The site on this Streptococcus DNA-binding protein posed a problem of mixed chemistry. Its helices placed leucine and alanine beside glutamate and glutamine, and an adjoining loop offered backbone groups, so a binder had to cover nonpolar surface without leaving polar neighbours unsatisfied. All structures and binding effects described here were predicted by computation, not measured.

Target sequence: MRKRSLREIRKHRRLTQEELALQTGISIRTIARYEKDVAMLRRAKYEKLRLIAAALSVSVDDIFLDDTSVFMKLKH

Starting nanobody (VHH): QLQLVESGGGLVQAGGSLRLSCTASGSMYNAGWFRQGPGKEREFVAYITWDGGGTYYADSVKGRFTISRDNAKNTLYLQMNSLKSEDTAVYYCAATTSRNLGSIVWGKGTRVTVSS

Here is the predicted structure of the unmutated complex.
């Protein structure tokens, strides 16, 4: 199943970064960094990933985190 | 249902100031101001966290606008100084219904016109 980037998912739901920030309570700067730098998104606390995923009506597993993130998930 | 009503808009000369207010029918959590200028899409202006601990501004208004809140009065403010013609827009209040994952509620907007 193809994963999608955070930006792709957000744009599909037609939310701005600012609206996502309002809805999740996560700072706008953090949302922007997560979209720009997948390594930062991969390192996000799971609770933040859950809030973002829920606001976008997806699961955390639908979000692309690159190959390193997939490898670390498999180890757990 | 949470309802938001903006006020304080009007006609002002460039270089002037206005203070916008947004009165809520109940508690606002995260809250902010957005605006839509003629022929433009709605854009972010400023937002403040539910506890007042974080304030964020669009680059175009930083240093000129100040967001603040009075939770006892369920009121959000935007102090706009050094106004420019580019600030002409309908200004909308937005707020969430909980600290996290709350619905976003929008006001009807208040018009600000900055004349040269």
């Amino acid at each position: 199943m193809r994963k999608r980037s955070l930006r792709e998912i957000r744009k599909h739901r037609r939310l701005t970064q600012e609206e996502l920030a309002l809805q999740t309570g996560i700072s706008i700067r953090t949302i922007a960094r997560y979209e720009k730098d997948v390594a930062m998104l991969r390192r996000a606390k799971y609770e933040k990933l859950r809030l973002i995923a829920a606001a976008l009506s997806v699961s955390v597993d639908d979000i692309f985190l690159d190959d390193t993130s997939v490898f670390m998930k498999l180890k757990h | 249902q949470l309802q938001l009503v903006e006020s304080g808009g009007g006609l002002v000369q460039a270089g002037g100031s206005l203070r916008l207010s947004c009165t809520a029918s109940g508690s606002m959590y995260n809250a902010g101001w957005f605006r839509q200028g003629p022929g433009k899409e709605r854009e972010f202006v400023a937002y403040i966290t539910w506890d007042g601990g974080g304030t964020y501004y669009a680059d175009s208004v930083k240093g000129r606008f100040t967001i603040s809140r009075d939770n006892a009065k369920n009121t959000l403010y935007l102090q706009m100084n050094s106004l420019k013609s580019e600030d002409t827009a309908v200004y909308y209040c937005a707020a969430t219904t909980s600290r996290n994952l709350g619905s976003i509620v929008w006001g009807k907007g208040t018009r600000v016109t900055v004349s040269s």

Residues were numbered sequentially along each chain, not by an antibody scheme. Each mutant was made from the best design so far, the incumbent, and compared with it.

## Mutant 1: N30V+Y47I

Binder Asn30 and Tyr47 had no assignable contacts, because the starting design lacked a reliable placement on the target. With both swapped for branched aliphatic residues, predicted affinity fell. The mutant could not be placed reliably either, so contacts offered no explanation.

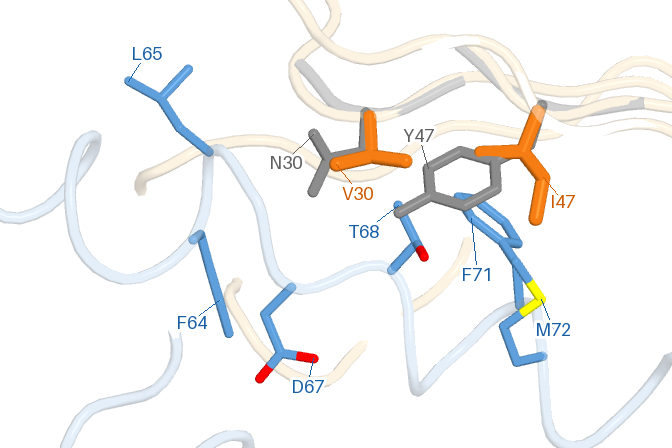
N30V+Y47I near target Phe64, Leu65 and Phe71, with the earlier binder overlaid on the mutant, old side chains in gray, new ones in orange and target residues in blue. Each close-up shows one of several predicted models, with close polar atoms joined by dashes; a bond that most other predictions lack is treated as absent in the text.

## Mutant 2: L101D+G102A

These swaps replaced binder Leu101 and Gly102, whose partners were likewise undefined. Predicted binding was stronger, and the mutant became the incumbent. It adopted a defined pose in which Ala102 hydrogen-bonded through its backbone to target Gln23 and lay against Gln23 and Ala55, while binder Asp101 made no lasting contact. Alanine may have helped by adding a methyl group and stiffening the loop, although the swaps were not tested separately.

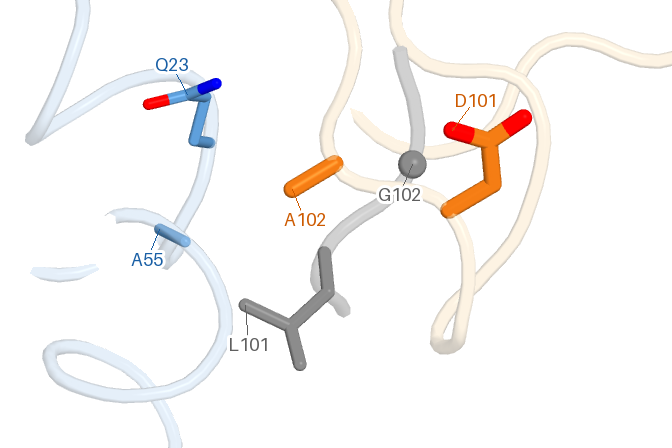
L101D+G102A beside target Gln23 and Ala55, with the earlier binder overlaid.

## Mutant 3: R99Q+I104V

In the incumbent, Arg99 formed a salt bridge with target Glu47, and binder Ile104 rested against target Glu19, Leu22 and Gln23. When the first was neutralized and the second shortened, predicted affinity decreased sharply. No dependable pose remained, and the loss could not be assigned to either swap.

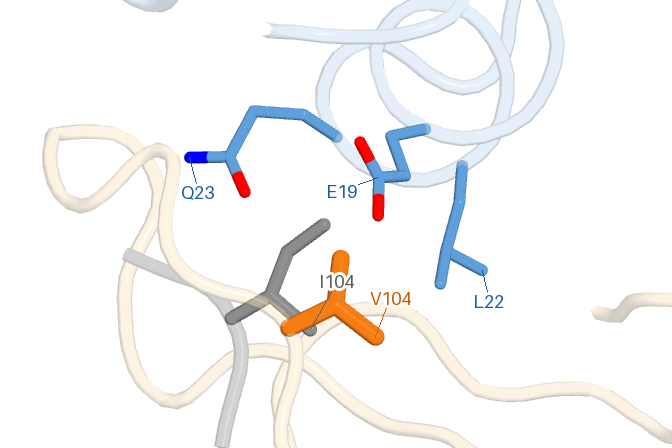
I104V with target Glu19, Leu22 and Gln23.

## Mutant 4: N30L+A31L

Leucine replaced both binder Asn30, which touched target Leu22 and hydrogen-bonded to its backbone, and binder Ala31, which only grazed that residue. The mutant was predicted to bind far worse and had no settled position. A leucine side chain cannot form the hydrogen bond, and the extra bulk at position 31 may also have been hard to accommodate.

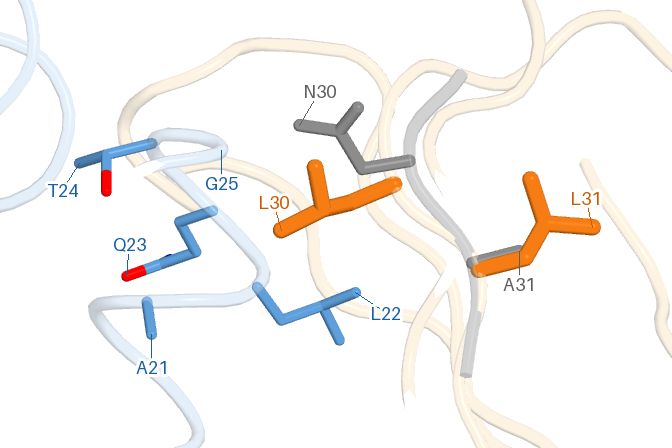
N30L+A31L overlaid on the incumbent's pose, along target Ala21 to Gly25.

## Mutant 5: Y56N+I104R

Binder Tyr56, which lay against target Ser27, became asparagine, while arginine took the place of binder Ile104 beside target Glu19, Leu22 and Gln23. The modelled interface deteriorated severely, leaving no trustworthy contacts. A long, charged side chain may have fitted poorly near Leu22, but removal of the aromatic ring could also have contributed.

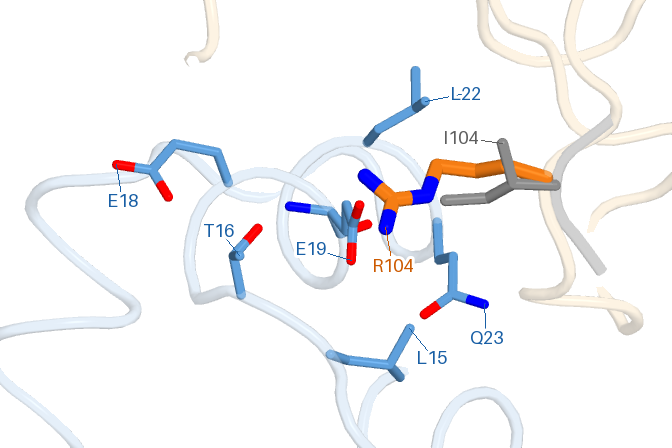
I104R overlaid on the incumbent's pose, near target Glu18, Glu19, Leu22 and Gln23.

## Mutant 6: D51N+I104L

Binder Asp51 had no persistent partner, whereas Ile104 met target Glu19, Leu22 and Gln23. Each was swapped for a close chemical relative, and predicted binding was much weaker. The pose became uncertain. Leucine differs from isoleucine only in branching, so shape may have mattered at position 104, though an indirect effect of the lost charge remained possible.

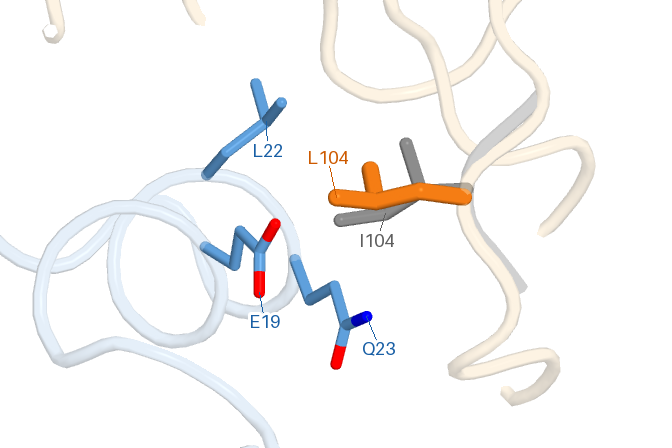
I104L beside target Glu19, Leu22 and Gln23.

## Mutant 7: R99I+I104S

This pair removed binder Arg99, the partner of target Glu47, and put serine where binder Ile104 had covered target Glu19, Leu22 and Gln23. Predicted affinity was essentially unchanged, and the incumbent was retained. Ile99 leaned on target Leu51, and Ser104 hydrogen-bonded to target Gln23. These new contacts plausibly offset the lost ones, suggesting that neither the salt bridge nor a nonpolar residue at 104 was indispensable.

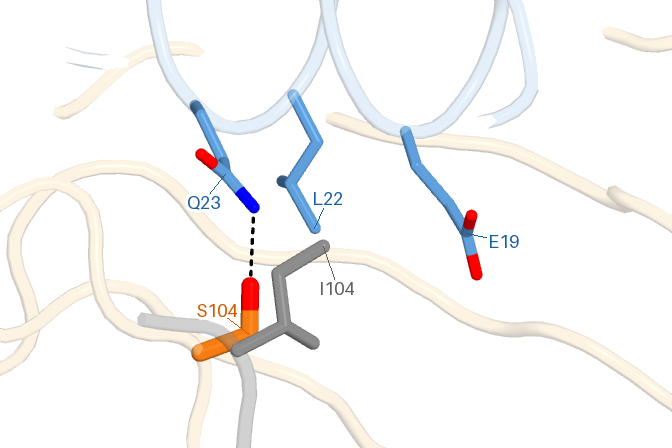
I104S with target Glu19, Leu22 and Gln23.

## Mutant 8: A31M+A102I

Two binder alanines were enlarged: Ala31, at the fringe of target Leu22, and Ala102, which touched target Gln23 and Ala55 and bonded to Gln23 through its backbone. Predicted affinity fell steeply. The binder no longer had a clear orientation, perhaps because one or both positions lacked room for a larger side chain.

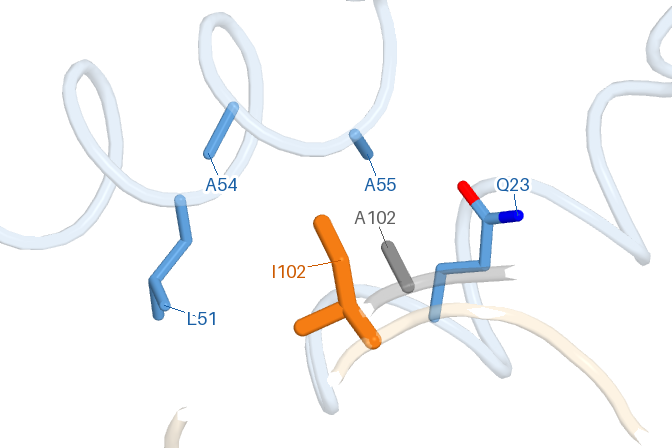
A102I among target Gln23, Leu51, Ala54 and Ala55.

## Mutant 9: N30L+Y47F

Binder Tyr47 covered target Ala21, Leu22 and Gly25 and hydrogen-bonded to the backbone of Ala21 and Ile26, while binder Asn30 bonded to the backbone of Leu22. With phenylalanine and leucine in their places, the design was predicted to bind much worse. No credible pose emerged. Both side chains had lost their polar groups, a plausible cause, although N30L had already appeared in a large loss without Y47F.

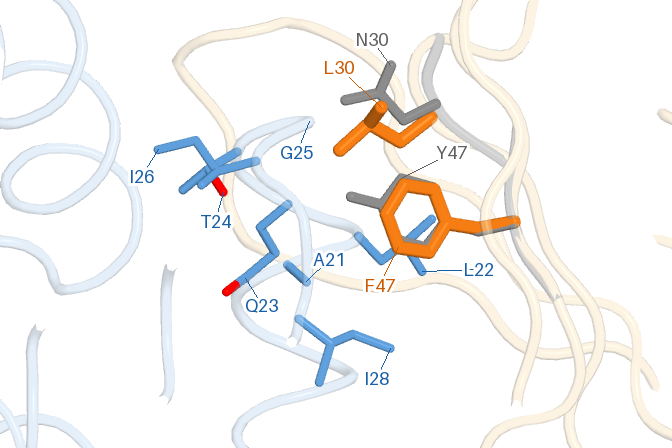
N30L+Y47F overlaid on the incumbent's pose, near target Ala21, Leu22, Gly25 and Ile26.

## Mutant 10: N30L+A102S

Here leucine replaced binder Asn30 at target Leu22, and serine replaced binder Ala102 at target Gln23 and Ala55. A large decrease in predicted affinity followed, and the contacts could not be resolved. Serine can retain a backbone hydrogen bond, which made the recurring N30L the likelier cause without isolating it.

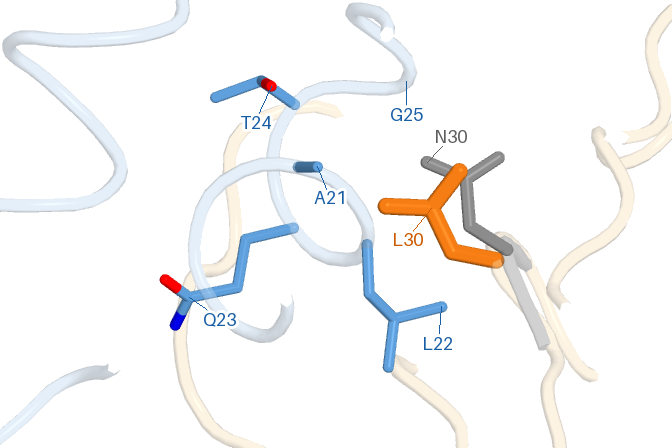
N30L overlaid on the incumbent's pose, along target Ala21 to Gly25.

## Mutant 11: A31I+S103Q

Binder Ala31 and Ser103 made only glancing contact, with target Leu22 and Gln23 respectively. Predicted binding was weaker once both were enlarged, and the pose was no longer reliable. Such slight contacts explained little, though crowding at position 31 would be consistent with the leucine and methionine mutants.

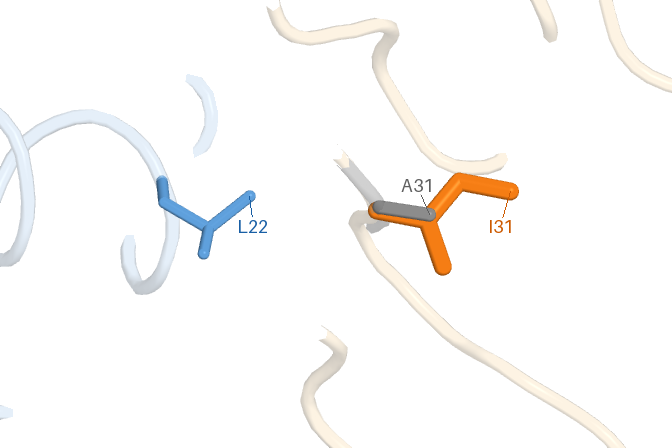
A31I next to target Leu22.

## Mutant 12: Y47I+Y56N

Two binder tyrosines were swapped: Tyr47, which spanned target Ala21, Leu22 and Gly25 and bonded to nearby backbone, and Tyr56, which touched target Ser27. The modelled interface deteriorated greatly, with no convincing arrangement left. Isoleucine probably could not reproduce the broad, flat contact of a ring at position 47, but the share due to Y56N was unknown.

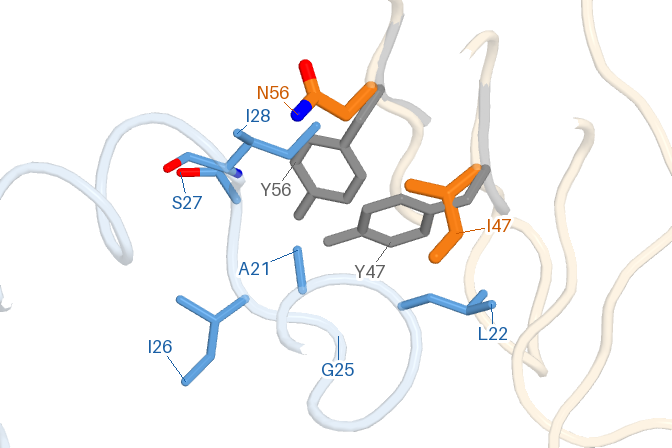
Y47I+Y56N overlaid on the incumbent's pose, near target Ala21, Leu22, Gly25 and Ser27.

## Mutant 13: S98E+I104L

Glutamate replaced binder Ser98, which had no consistent target contact, and leucine replaced binder Ile104 against target Glu19, Leu22 and Gln23. Predicted affinity decreased, and the placement became doubtful. A second loss involving I104L hinted that leucine suited this position poorly, although it again came with a change of charge elsewhere.

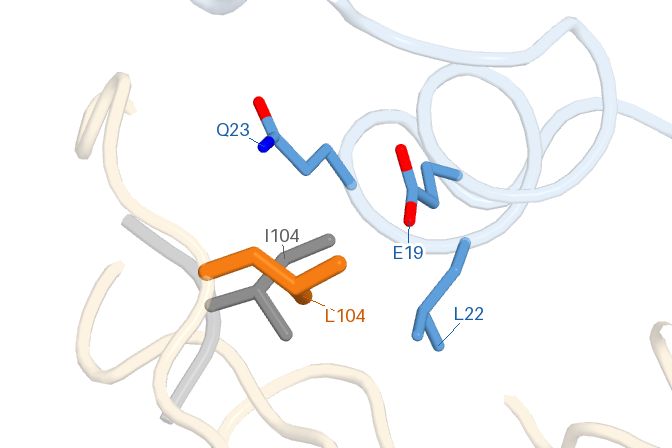
I104L near target Glu19, Leu22 and Gln23.

## Mutant 14: N30V+G32R

Both swaps lay near target Leu22, to whose backbone binder Asn30 was hydrogen-bonded and which binder Gly32 just brushed. The mutant was predicted to bind far worse and could not be positioned with confidence. Valine offered no side-chain hydrogen bond, and arginine may have overfilled the space available at a glycine.

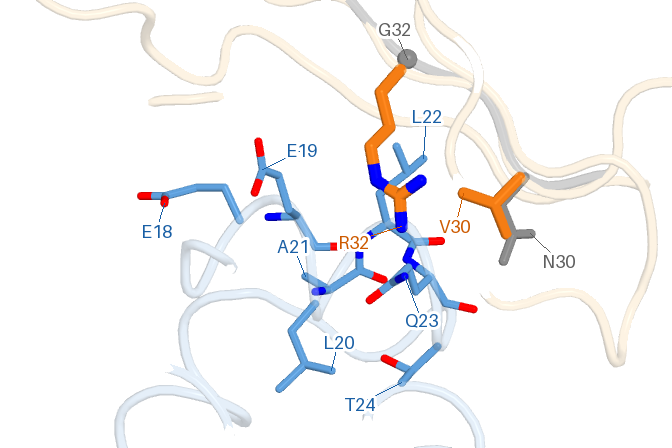
N30V+G32R overlaid on the incumbent's pose, along target Glu18 to Thr24.

## Mutant 15: N30L+Y47L

Leucines replaced binder Asn30 and Tyr47, which between them hydrogen-bonded to the target backbone at Ala21, Leu22 and Ile26. Predicted binding was much weaker, and no well-defined complex formed. Aliphatic side chains at both positions probably left this stretch of backbone without polar partners.

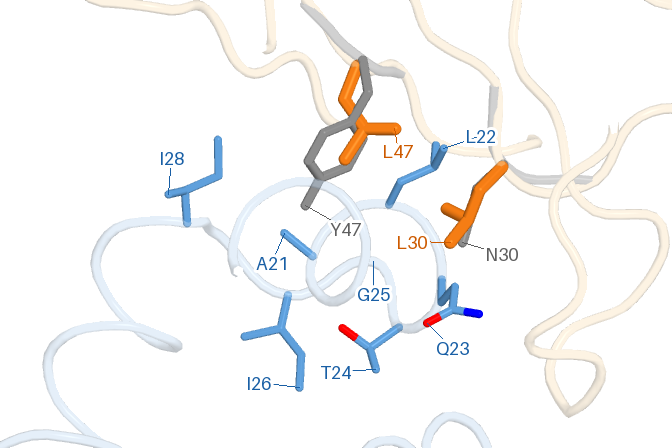
N30L+Y47L overlaid on the incumbent's pose, near target Ala21, Leu22, Gly25 and Ile26.

## Mutant 16: A31S+Y56D

Binder Ala31, lightly touching target Leu22, became serine, and binder Tyr56, against target Ser27, became aspartate. Predicted affinity rose, and both swaps passed into the new incumbent. Ser31 still only skimmed Leu22, whereas Asp56 contacted target Ile28 and hydrogen-bonded to its backbone. A carboxylate is a good acceptor for a backbone NH, so Y56D was the more plausible source of the gain, although it was not tested alone.

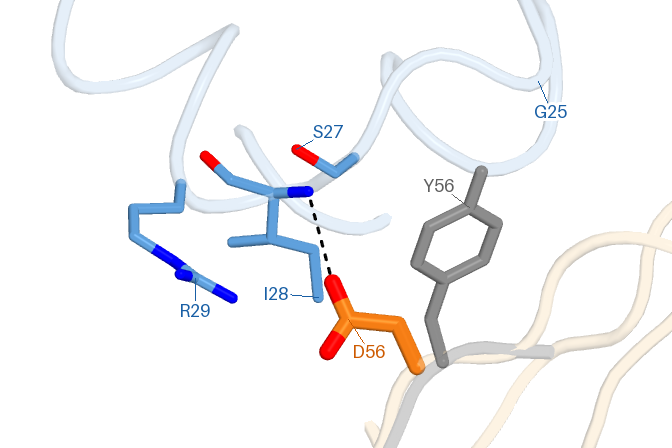
Y56D with target Gly25, Ser27, Ile28 and Arg29.

## Mutant 17: S31Y+D56F

Aromatic residues replaced binder Ser31, at the edge of target Leu22, and binder Asp56, bonded to the backbone of target Ile28. Predicted affinity fell sharply, leaving the pose undetermined. Phenylalanine could not keep that bond, but an earlier incumbent had accommodated a ring at 56, so bulk at position 31 may have mattered too.

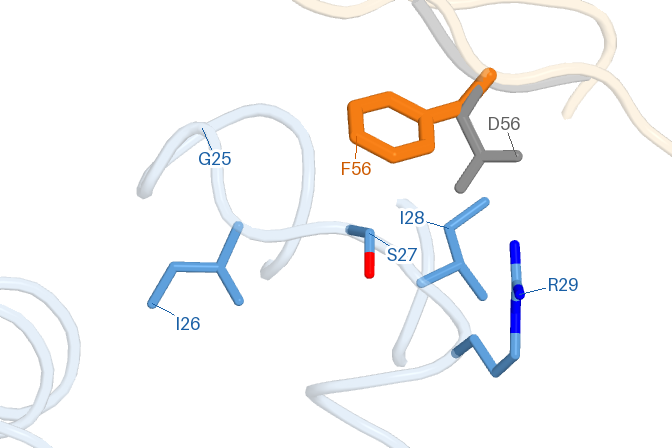
D56F overlaid on the incumbent's pose, along target Gly25 to Arg29.

## Mutant 18: S31A+D101L

Binder Ser31 had marginal contact with target Leu22, and binder Asp101 had no stable partner. When both returned to their starting identities, predicted affinity increased greatly, making this mutant the incumbent. Leu101 lay against target Ala55 and hydrogen-bonded through its backbone to target Gln23, while Ala31 remained peripheral. Elsewhere, binder Ala102 lost its packing against Gln23, and binder Ile104 its contact with Leu22. Leucine probably suited the nonpolar surface at Ala55 better than a charged group did, though S31A may have contributed.

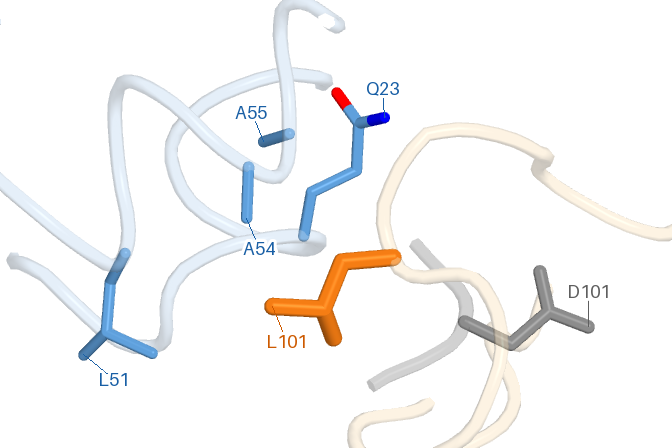
D101L among target Gln23, Leu51, Ala54 and Ala55.

## Mutant 19: N30Q+Y47F

In this incumbent, Asn30 hydrogen-bonded to the target backbone at Leu22 and Gln23. Binder Tyr47 did so at Gly25, Ile26 and Ser27, while covering Ala21, Leu22 and Gly25. With glutamine and phenylalanine swapped in, predicted binding stayed about the same, and the incumbent was kept.

Gln30 touched target Leu22, Thr24 and Gly25 and bonded to the backbone of Thr24. Phe47 preserved the ring's contacts and added target Ile26, and binder Asp56 gained contact with target Ser27. The contrast with N30L+Y47F, although that was made on an earlier incumbent, suggested that an amide at 30 mattered more than the hydroxyl at 47.

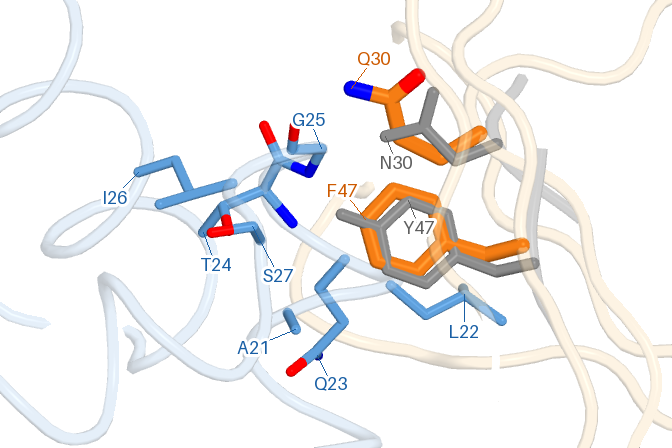
N30Q+Y47F along target Ala21 to Ser27.

## The final design and the target's preferences

Mutant 18 was the best design overall. It differed from the start only by Y56D+G102A, had a confidently modelled interface and was predicted to bind far better.

Final sequence: QLQLVESGGGLVQAGGSLRLSCTASGSMYNAGWFRQGPGKEREFVAYITWDGGGTDYADSVKGRFTISRDNAKNTLYLQMNSLKSEDTAVYYCAATTSRNLASIVWGKGTRVTVSS

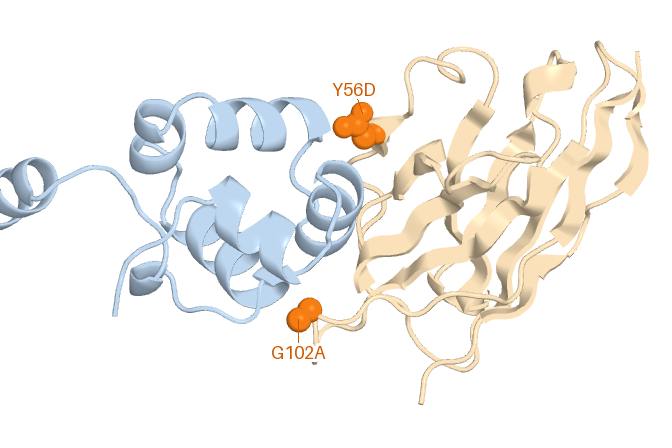
The whole final complex, with the target in pale blue, the binder in pale orange and the side chains that differ from the start as orange spheres.

The predictions favored a binder that supplied polar partners to the target's backbone while covering the nonpolar surface nearby. This meant an amide at binder position 30, an aromatic ring at 47 over target Ala21, Leu22 and Gly25, and aspartate at binder position 56 against target Ile28. They also favored binder Leu101 and a small Ala102, both resting on target Ala55 and bonding through their backbones to target Gln23. Binder Ile104 covered target Glu19 and Gln23, and only serine, paired with R99I, matched it. Four binder residues that were never varied completed the interface: Phe34 on target Glu19 and Leu22, Phe44 on target Glu18 and Ile28, Thr49 on target Gly25, and Thr96 on target Gln23.

The predictions disfavored aliphatic residues at binder positions 30 and 47, bulky ones at 31, 32 and 102, asparagine or phenylalanine at 56, and valine, leucine or arginine at 104. Because every mutant carried two swaps, these preferences were inferences, best supported where the pattern recurred: position 30 fared best with a side chain able to hydrogen-bond, and position 31 with a small one.